User: The target is acylphosphatase from leotiomyceta.

Target sequence: MALTRVRFRVHGTVQGVSFRAFTQKRATEYGVTGWVQNSPDGRVSPPSSMDNIDQASDTEQVEGEIQGEPDLVQKLLKDVDKGPRHAHVVKLEKSDIETQEDEQSFEIRR

Starting minibinder: PKLTVRDVERVAREVFREFGVKYDEQDFRDYLNTIRLELRELRREYGFSEEYKRKVLEAVVELLELVFGNFSEEFVRRVIRRLRRRL

Folding the sequences together gives this model.
């Protein structure tokens, strides 16, 4: 009965692989609400050091919030961590946040 | 190569227009890039076999429905018919 809400961010090769649509489909199937979007450029580190590491395929980010029954929120987080076909998730960051009332759907933000 | 991502783009835009379907251009670009990746994997796995042709048509429709939601049988048949001509 009690809902939980989680803010998440995935890093990796995660844009241009229909990650947002994948997440929305799974969220809708589970009855989980929230939103997902492609993050702006996630590489805000000082130019010198980060440019010398692996900057190509692991710099993309997808972020969002998910709310629902705790077991279903965890199920969706496992799907997000795996990603759709063709995605490569390097890292998933998540934190619990305050729930929102009257959220009815899971939306893609553009 | 027979069928290209540009063929998928052309057919999808034509059928979207014919059915009056509105769509977001970024969603469409994501779809096409996902198609590009999928066609590459299917070609690697099946070559240009009859199984490849079948898998391509399945993937195009499945990814349309993933990204854009449900479509009528008529919509789907029209997409498949036009794509099949290019296989």
């Amino acid at each position: 009965m009690a809902l939980t809400r989680v803010r998440f961010r995935v890093h990796g090769t995660v844009q241009g692989v229909s990650f947002r649509a994948f997440t929305q489909k799974r969220a809708t199937e589970y009855g989980v609400t929230g939103w997902v979007q492609n993050s702006p450029d996630g590489r805000v580190s000082p130019p010198s050091s980060m440019d010398n590491i692996d900057q190509a395929s692991d710099t993309e980010q997808v972020e969002g919030e998910i709310q629902g029954e705790p077991d279903l929120v965890q199920k969706l987080l496992k799907d997000v961590d795996k990603g759709p076909r063709h995605a490569h998730v390097v890292k998933l960051e998540k934190s619990d946040i305050e729930t929102q009332e009257d959220e009815q759907s899971f939306e893609i933000r553009r | 190569p027979k069928l290209t991502v540009r063929d998928v783009e052309r057919v999808a835009r034509e059928v979207f227009r014919e059915f009056g379907v509105k769509y977001d251009e970024q969603d469409f670009r994501d779809y096409l890039n996902t198609i590009r990746l999928e066609l590459r994997e299917l070609r690697r796995e099946y070559g240009f076999s009859e199984e490849y042709k079948r898998k391509v048509l399945e993937a195009v429709v499945e990814l349309l429905e993933l990204v854009f939601g449900n479509f009528s049988e008529e919509f789907v048949r029209r997409v498949i018919r036009r794509l099949r001509r290019r296989l």

Advisor: All structures and binding effects here come from computational prediction, not measurement.

User: The first trial changes the binder's L to I at position 37 and E to K at position 41. Both original residues sit in helix 2, against the target's H86. Does the pair improve binding?

Advisor: No, predicted binding is far worse, and no reliable pose emerges. The lysine may be repelled by the target's nearby R85, but the two replacements cannot be judged separately.

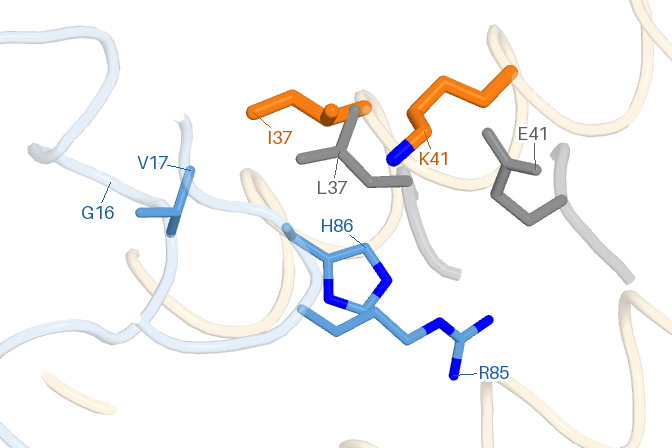
L to I at position 37 and E to K at position 41 near the target's R85 and H86, with old side chains gray, new ones orange and target residues blue. In every panel, a dashed line is a polar contact in that particular model; the text follows the consensus of the predictions, so the two can differ.

User: In helix 3, L66 rests against the target's A21 and K25. What is the verdict on L to H at position 66?

Advisor: Strongly detrimental in the prediction. H66 keeps K25 but loses A21, and the binder's E41 leaves H86. A polar ring probably suits alanine's methyl group and lysine's hydrocarbon stem poorly.

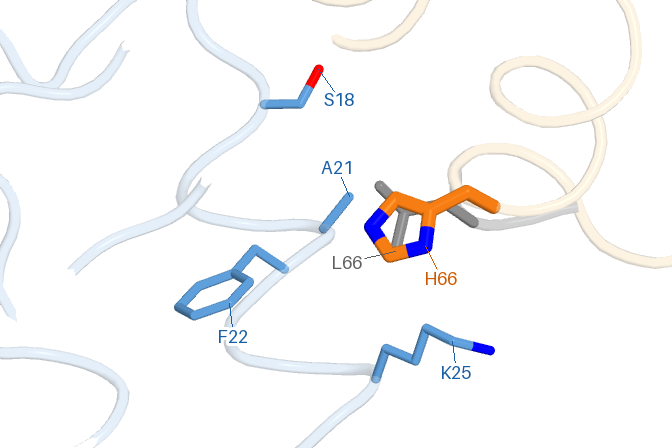
L to H at position 66, with the target's A21, F22 and K25.

User: Should L to V at position 66, changing that same contact with A21 and K25, go into affinity maturation?

Advisor: No, it is expected to undermine binding. Valine only grazes the two target residues. It is nonpolar, but apparently too short.

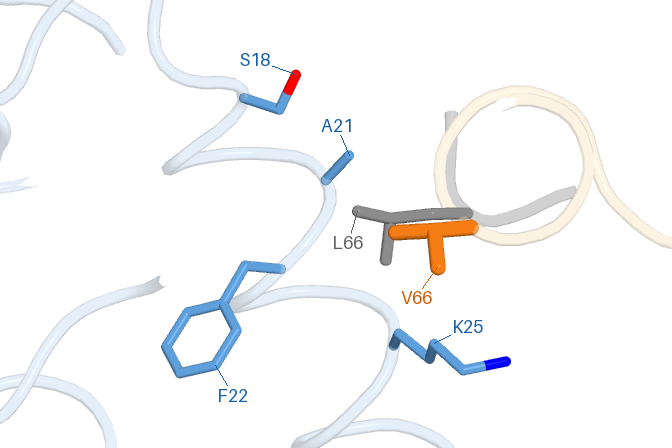
L to V at position 66, with the target's A21, F22 and K25.

User: D27 in helix 2 forms salt bridges with the target's R20 and R110. Does binding drop after D to S at position 27?

Advisor: Yes, predicted binding falls sharply. S27 has no lasting target contact. The binder's D24 also stops resting against R110, though its V67 gains contact with A21. These arginines likely need the negative charge that serine lacks.

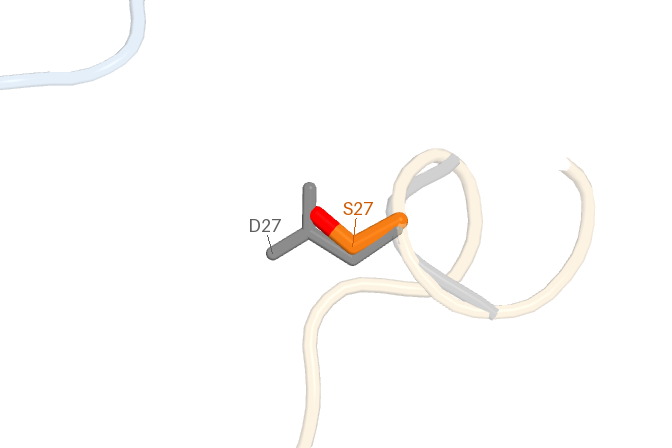
D to S at position 27, with the old binder laid onto the new pose and no target residue near enough to draw.

User: Q26, also in helix 2, just brushes the target's R20. Keep, cut or indifferent on Q to E at position 26?

Advisor: Keep; modelled binding improves, making this the incumbent, the best design so far. E26 lies against R20 and R110 and forms a salt bridge with R20. Glutamate is nearly glutamine's shape, so the added charge probably explains the gain.

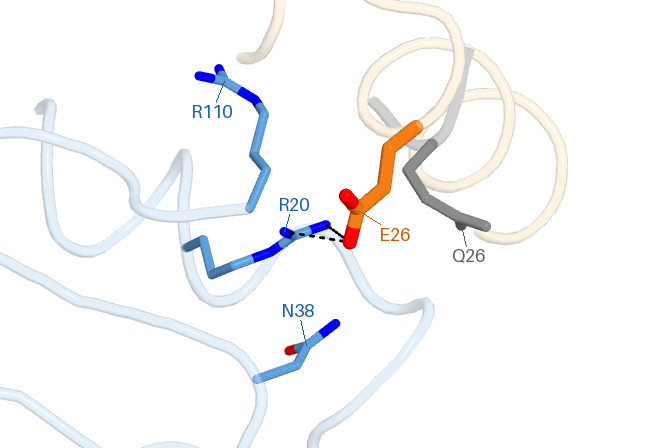
Q to E at position 26, with the target's R20, N38 and R110.

User: Next come D to Q at position 24 and V to Y at position 67. D24, in a loop, touches the target's R110 and forms a salt bridge with it, while V67 in helix 3 skims S18 and A21. Is binding better?

Advisor: No, it is predicted to be much worse. Q24 touches R110 without the salt bridge. Y67 contacts S18 and A21 and hydrogen-bonds to S18, but the binder's T34 loses its bond to the S18 backbone. Either replacement could be responsible.

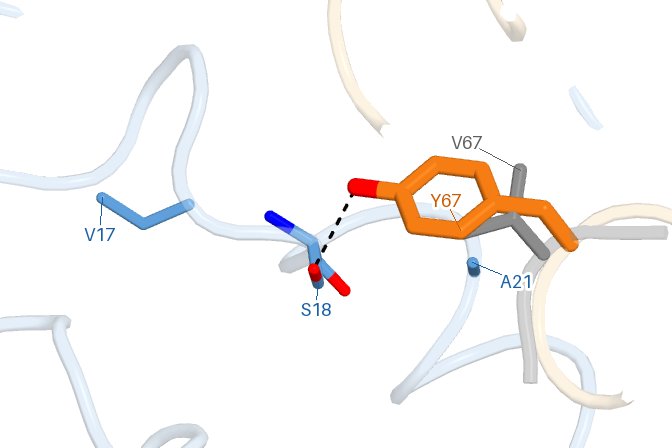
V to Y at position 67, with the target's V17, S18 and A21.

User: What is the verdict on D to Y at position 24 with Y to M at position 31? D24 has its salt bridge to R110, and Y31 in helix 2 hardly reaches the target's S18.

Advisor: Beneficial in the model, and both join the incumbent. Y24 lies against R110, while M31 remains marginal at S18. An aromatic ring can pair well with arginine's flat charged group, but neither replacement can take sole credit.

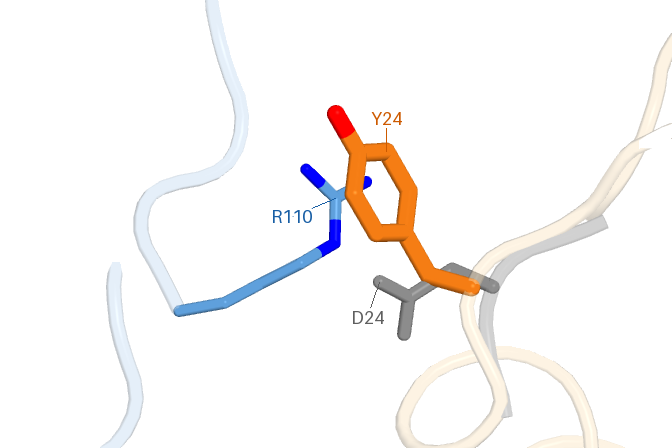
D to Y at position 24, with the target's R110.

User: V67 now rests against the target's A21. Should V to H at position 67 go forward?

Advisor: Yes, it seems to boost predicted binding and enters the incumbent. H67 contacts both A21 and S18 and hydrogen-bonds to S18. Its compact ring plausibly supplies a polar partner without crowding the site.

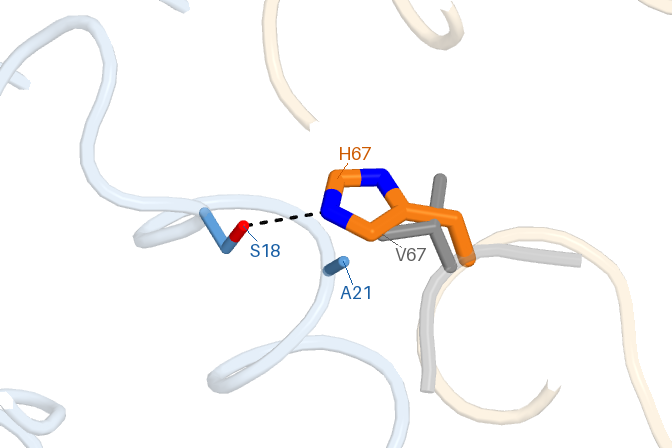
V to H at position 67, with the target's S18 and A21.

User: E38 in helix 2 touches the target's R85 and H86, with a salt bridge to the first and a hydrogen bond to the second. Does binding go down with E to Y at position 38?

Advisor: No, predicted binding stays level, so the incumbent stands. Y38 touches both residues without either polar bond, suggesting those bonds add little overall.

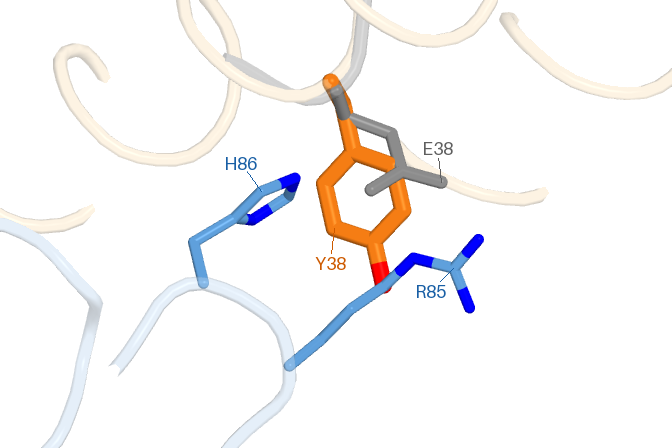
E to Y at position 38, with the target's R85 and H86.

User: E41 has a salt bridge to the target's R85 and leans on H86. What is the call on E to Y at position 41?

Advisor: Indifferent; modelled binding is flat, and E41 stays. Tyrosine makes only glancing contact with either residue, so the glutamate's interactions appear dispensable.

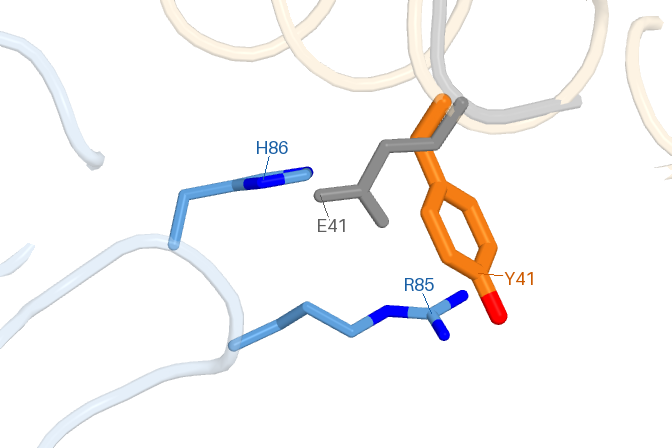
E to Y at position 41, with the target's R85 and H86.

User: H67 touches the target's S18 and A21 and hydrogen-bonds to S18. Does H to Y at position 67 bind better?

Advisor: No, far worse by prediction. Y67 makes the same contacts, but the binder's D30 loses its contact with G16 and its hydrogen bonds to the backbone of V17 and S18. The larger ring may push helix 2 away from that target loop.

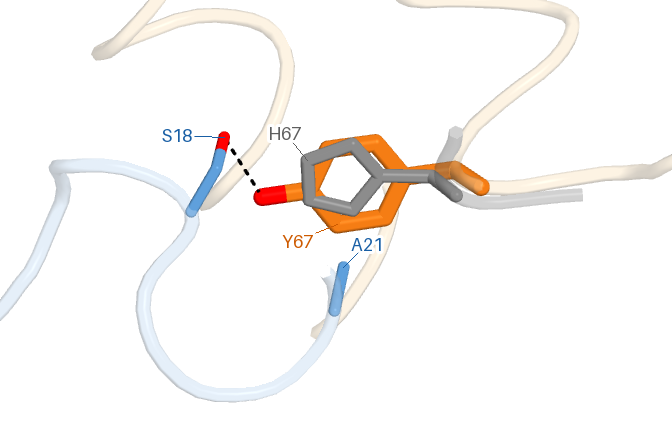
H to Y at position 67, with the target's S18 and A21.

User: What about Y to D at position 24 with E to L at position 26? Y24 touches the target's R110, and E26 touches R110 and R20, with a salt bridge to R20.

Advisor: The computed verdict is detrimental. D24 finds no stable contact, L26 scarcely meets the arginines, and the binder's D27 loses its salt bridge to R110. The grip on the arginine pair seems to loosen, though each replacement's share is unclear.

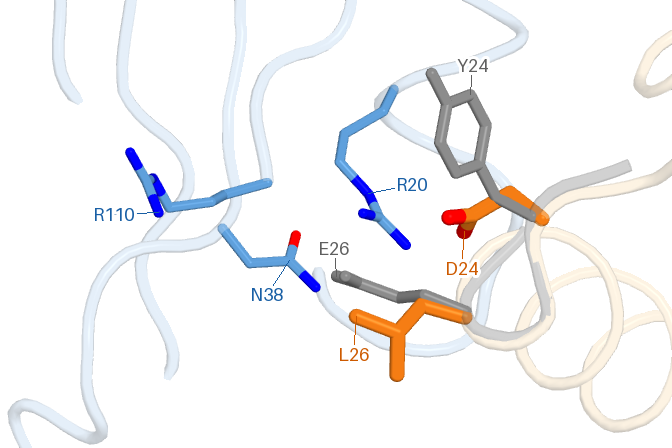
Y to D at position 24 and E to L at position 26, with the target's R20, N38 and R110.

User: Should E to M at position 38 go forward, replacing the glutamate bonded to the target's R85 and H86?

Advisor: It is optional; predicted binding seems unaffected, and the incumbent keeps E38. Methionine merely brushes H86, so even close contact here appears to matter little.

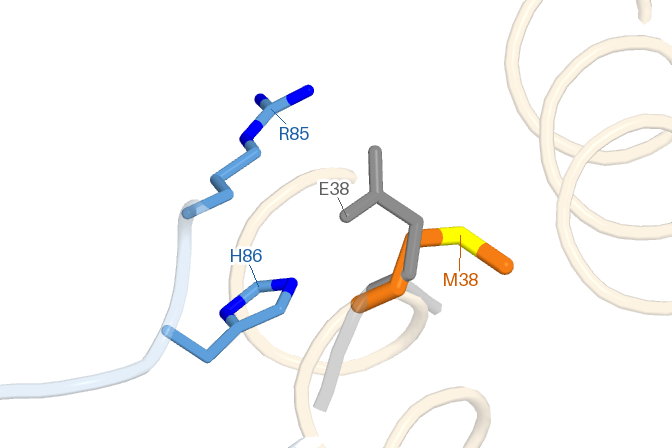
E to M at position 38, with the target's R85 and H86.

User: Does binding fall with D to E at position 27 plus H to F at position 67? D27 has a salt bridge to the target's R110, and H67 touches A21 and hydrogen-bonds to S18.

Advisor: Yes, it falls steeply in the model. E27 keeps the salt bridge, and F67 touches S18 and A21 but cannot make the hydrogen bond. The binder's E26 no longer rests against the arginines, nor its N33 against G16. The longer acid, the bulkier nonpolar ring or both may shift the fit.

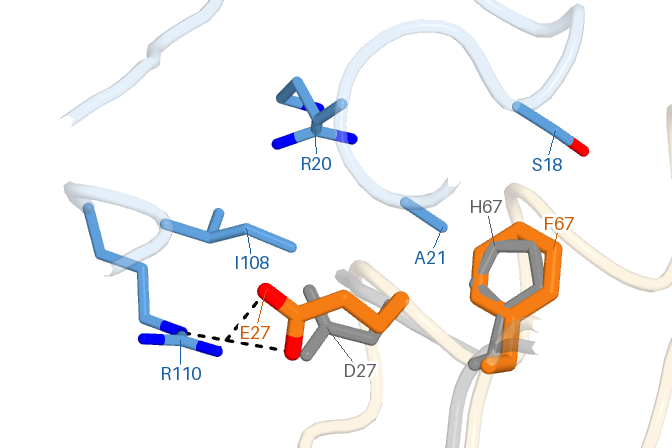
D to E at position 27 and H to F at position 67, with the target's S18, R20, A21 and R110.

User: Keep or cut E to D at position 38, shortening the acid that bonds to the target's R85 and H86?

Advisor: Indifferent; predicted binding is flat, so E38 remains. Aspartate keeps both polar bonds but fits less snugly, another hint that this position is tolerant.

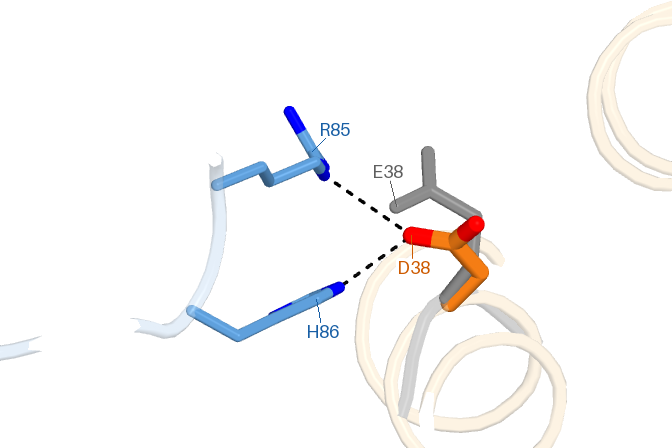
E to D at position 38, with the target's R85 and H86.

User: T34 in helix 2 sits against the target's V17 and S18 and hydrogen-bonds to S18, including its backbone. Is binding better with T to L at position 34?

Advisor: No, the prediction is much worse. L34 touches V17 and H86 but makes no bonds to S18, and the binder's D30 loses its hold on G16 and V17. Threonine's hydroxyl and small size probably both help seat the helix against this loop.

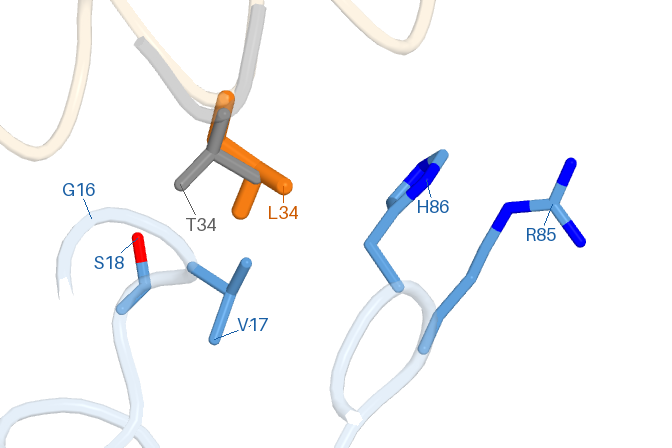
T to L at position 34, with the target's G16, V17, S18 and H86.

User: What is the verdict on L to M at position 66, where leucine meets the target's A21 and K25?

Advisor: Neutral in the model, and L66 stays. M66 keeps both contacts and adds F22, while the binder's N33 stops resting against G16. Methionine seems to offer the nonpolar reach that valine and histidine lack.

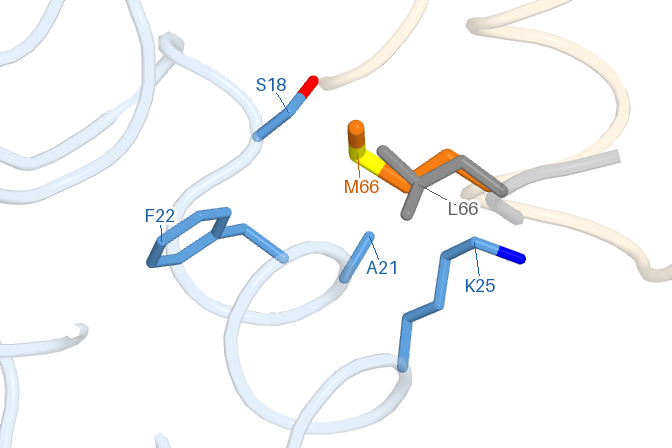
L to M at position 66, with the target's A21, F22 and K25.

User: D30 in helix 2 touches the target's G16, hydrogen-bonds to the backbone of G16, V17 and S18, and forms a salt bridge with R20. Should D to N at position 30 go forward?

Advisor: No, it is predicted to weaken binding. N30 only grazes S18 and R20, while the binder's E26 and N33 lose close contact with R20 and G16, respectively. The loop's backbone NH groups likely cradle a carboxylate, which a neutral amide imitates poorly.

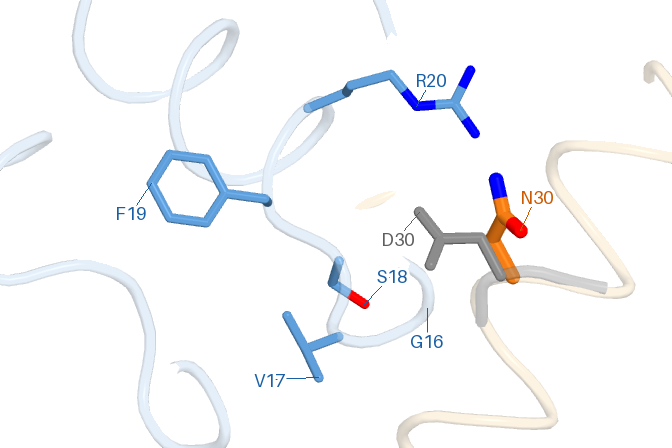
D to N at position 30, with the target's G16 through R20.

User: Does binding drop with E to D at position 26 and E to R at position 38? E26 touches the target's R20 and R110, with a salt bridge to R20, and E38 bonds to R85 and H86.

Advisor: No, computed binding holds level, and the incumbent is unchanged. D26 retains the R20 salt bridge. R38 touches R85 and H86 despite bringing like charges together. That fits a tolerant position 38, although the two effects could offset each other.

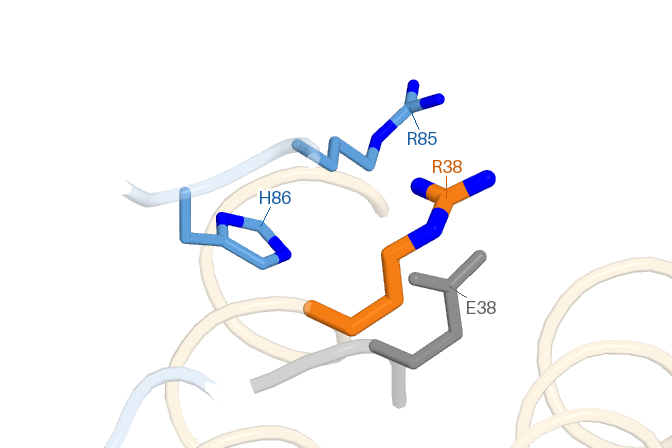
E to R at position 38, with the target's R85 and H86.

User: Which design is best overall?

Advisor: The incumbent, carrying D to Y at position 24, Q to E at position 26, Y to M at position 31 and V to H at position 67. It is predicted to bind far better than the start, with a confidently modelled interface.

Final sequence: PKLTVRDVERVAREVFREFGVKYYEEDFRDMLNTIRLELRELRREYGFSEEYKRKVLEAVVELLELHFGNFSEEFVRRVIRRLRRRL

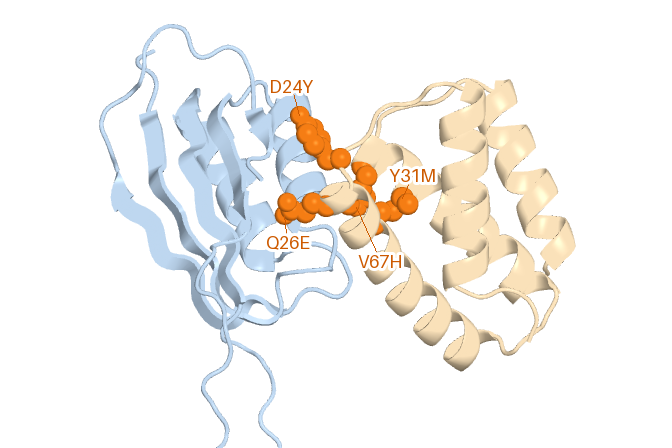
The final complex, with the target pale blue, the binder pale orange and side chains that differ from the start as orange spheres.

User: What does this target want from a binder?

Advisor: The predictions favor aspartate at binder position 30 and threonine at 34, bonding to the target's G16 to S18 loop with N33 alongside. They favor acids at 26 and 27 facing the target's R20 and R110. Y24 also meets R110, though its benefit is seen only together with M31.

On helix 3, they favor leucine or methionine at 66 against the target's A21 and K25, and histidine at 67 beside S18. Near the target's R85 and H86, binder position 38 accepts varied side chains and 41 accepts tyrosine.

The changes to avoid are removing the charge at 27 or 30, a bulky nonpolar residue at 34, a short or polar one at 66, tyrosine at 67, and the pairings of I37 with K41 and E27 with F67.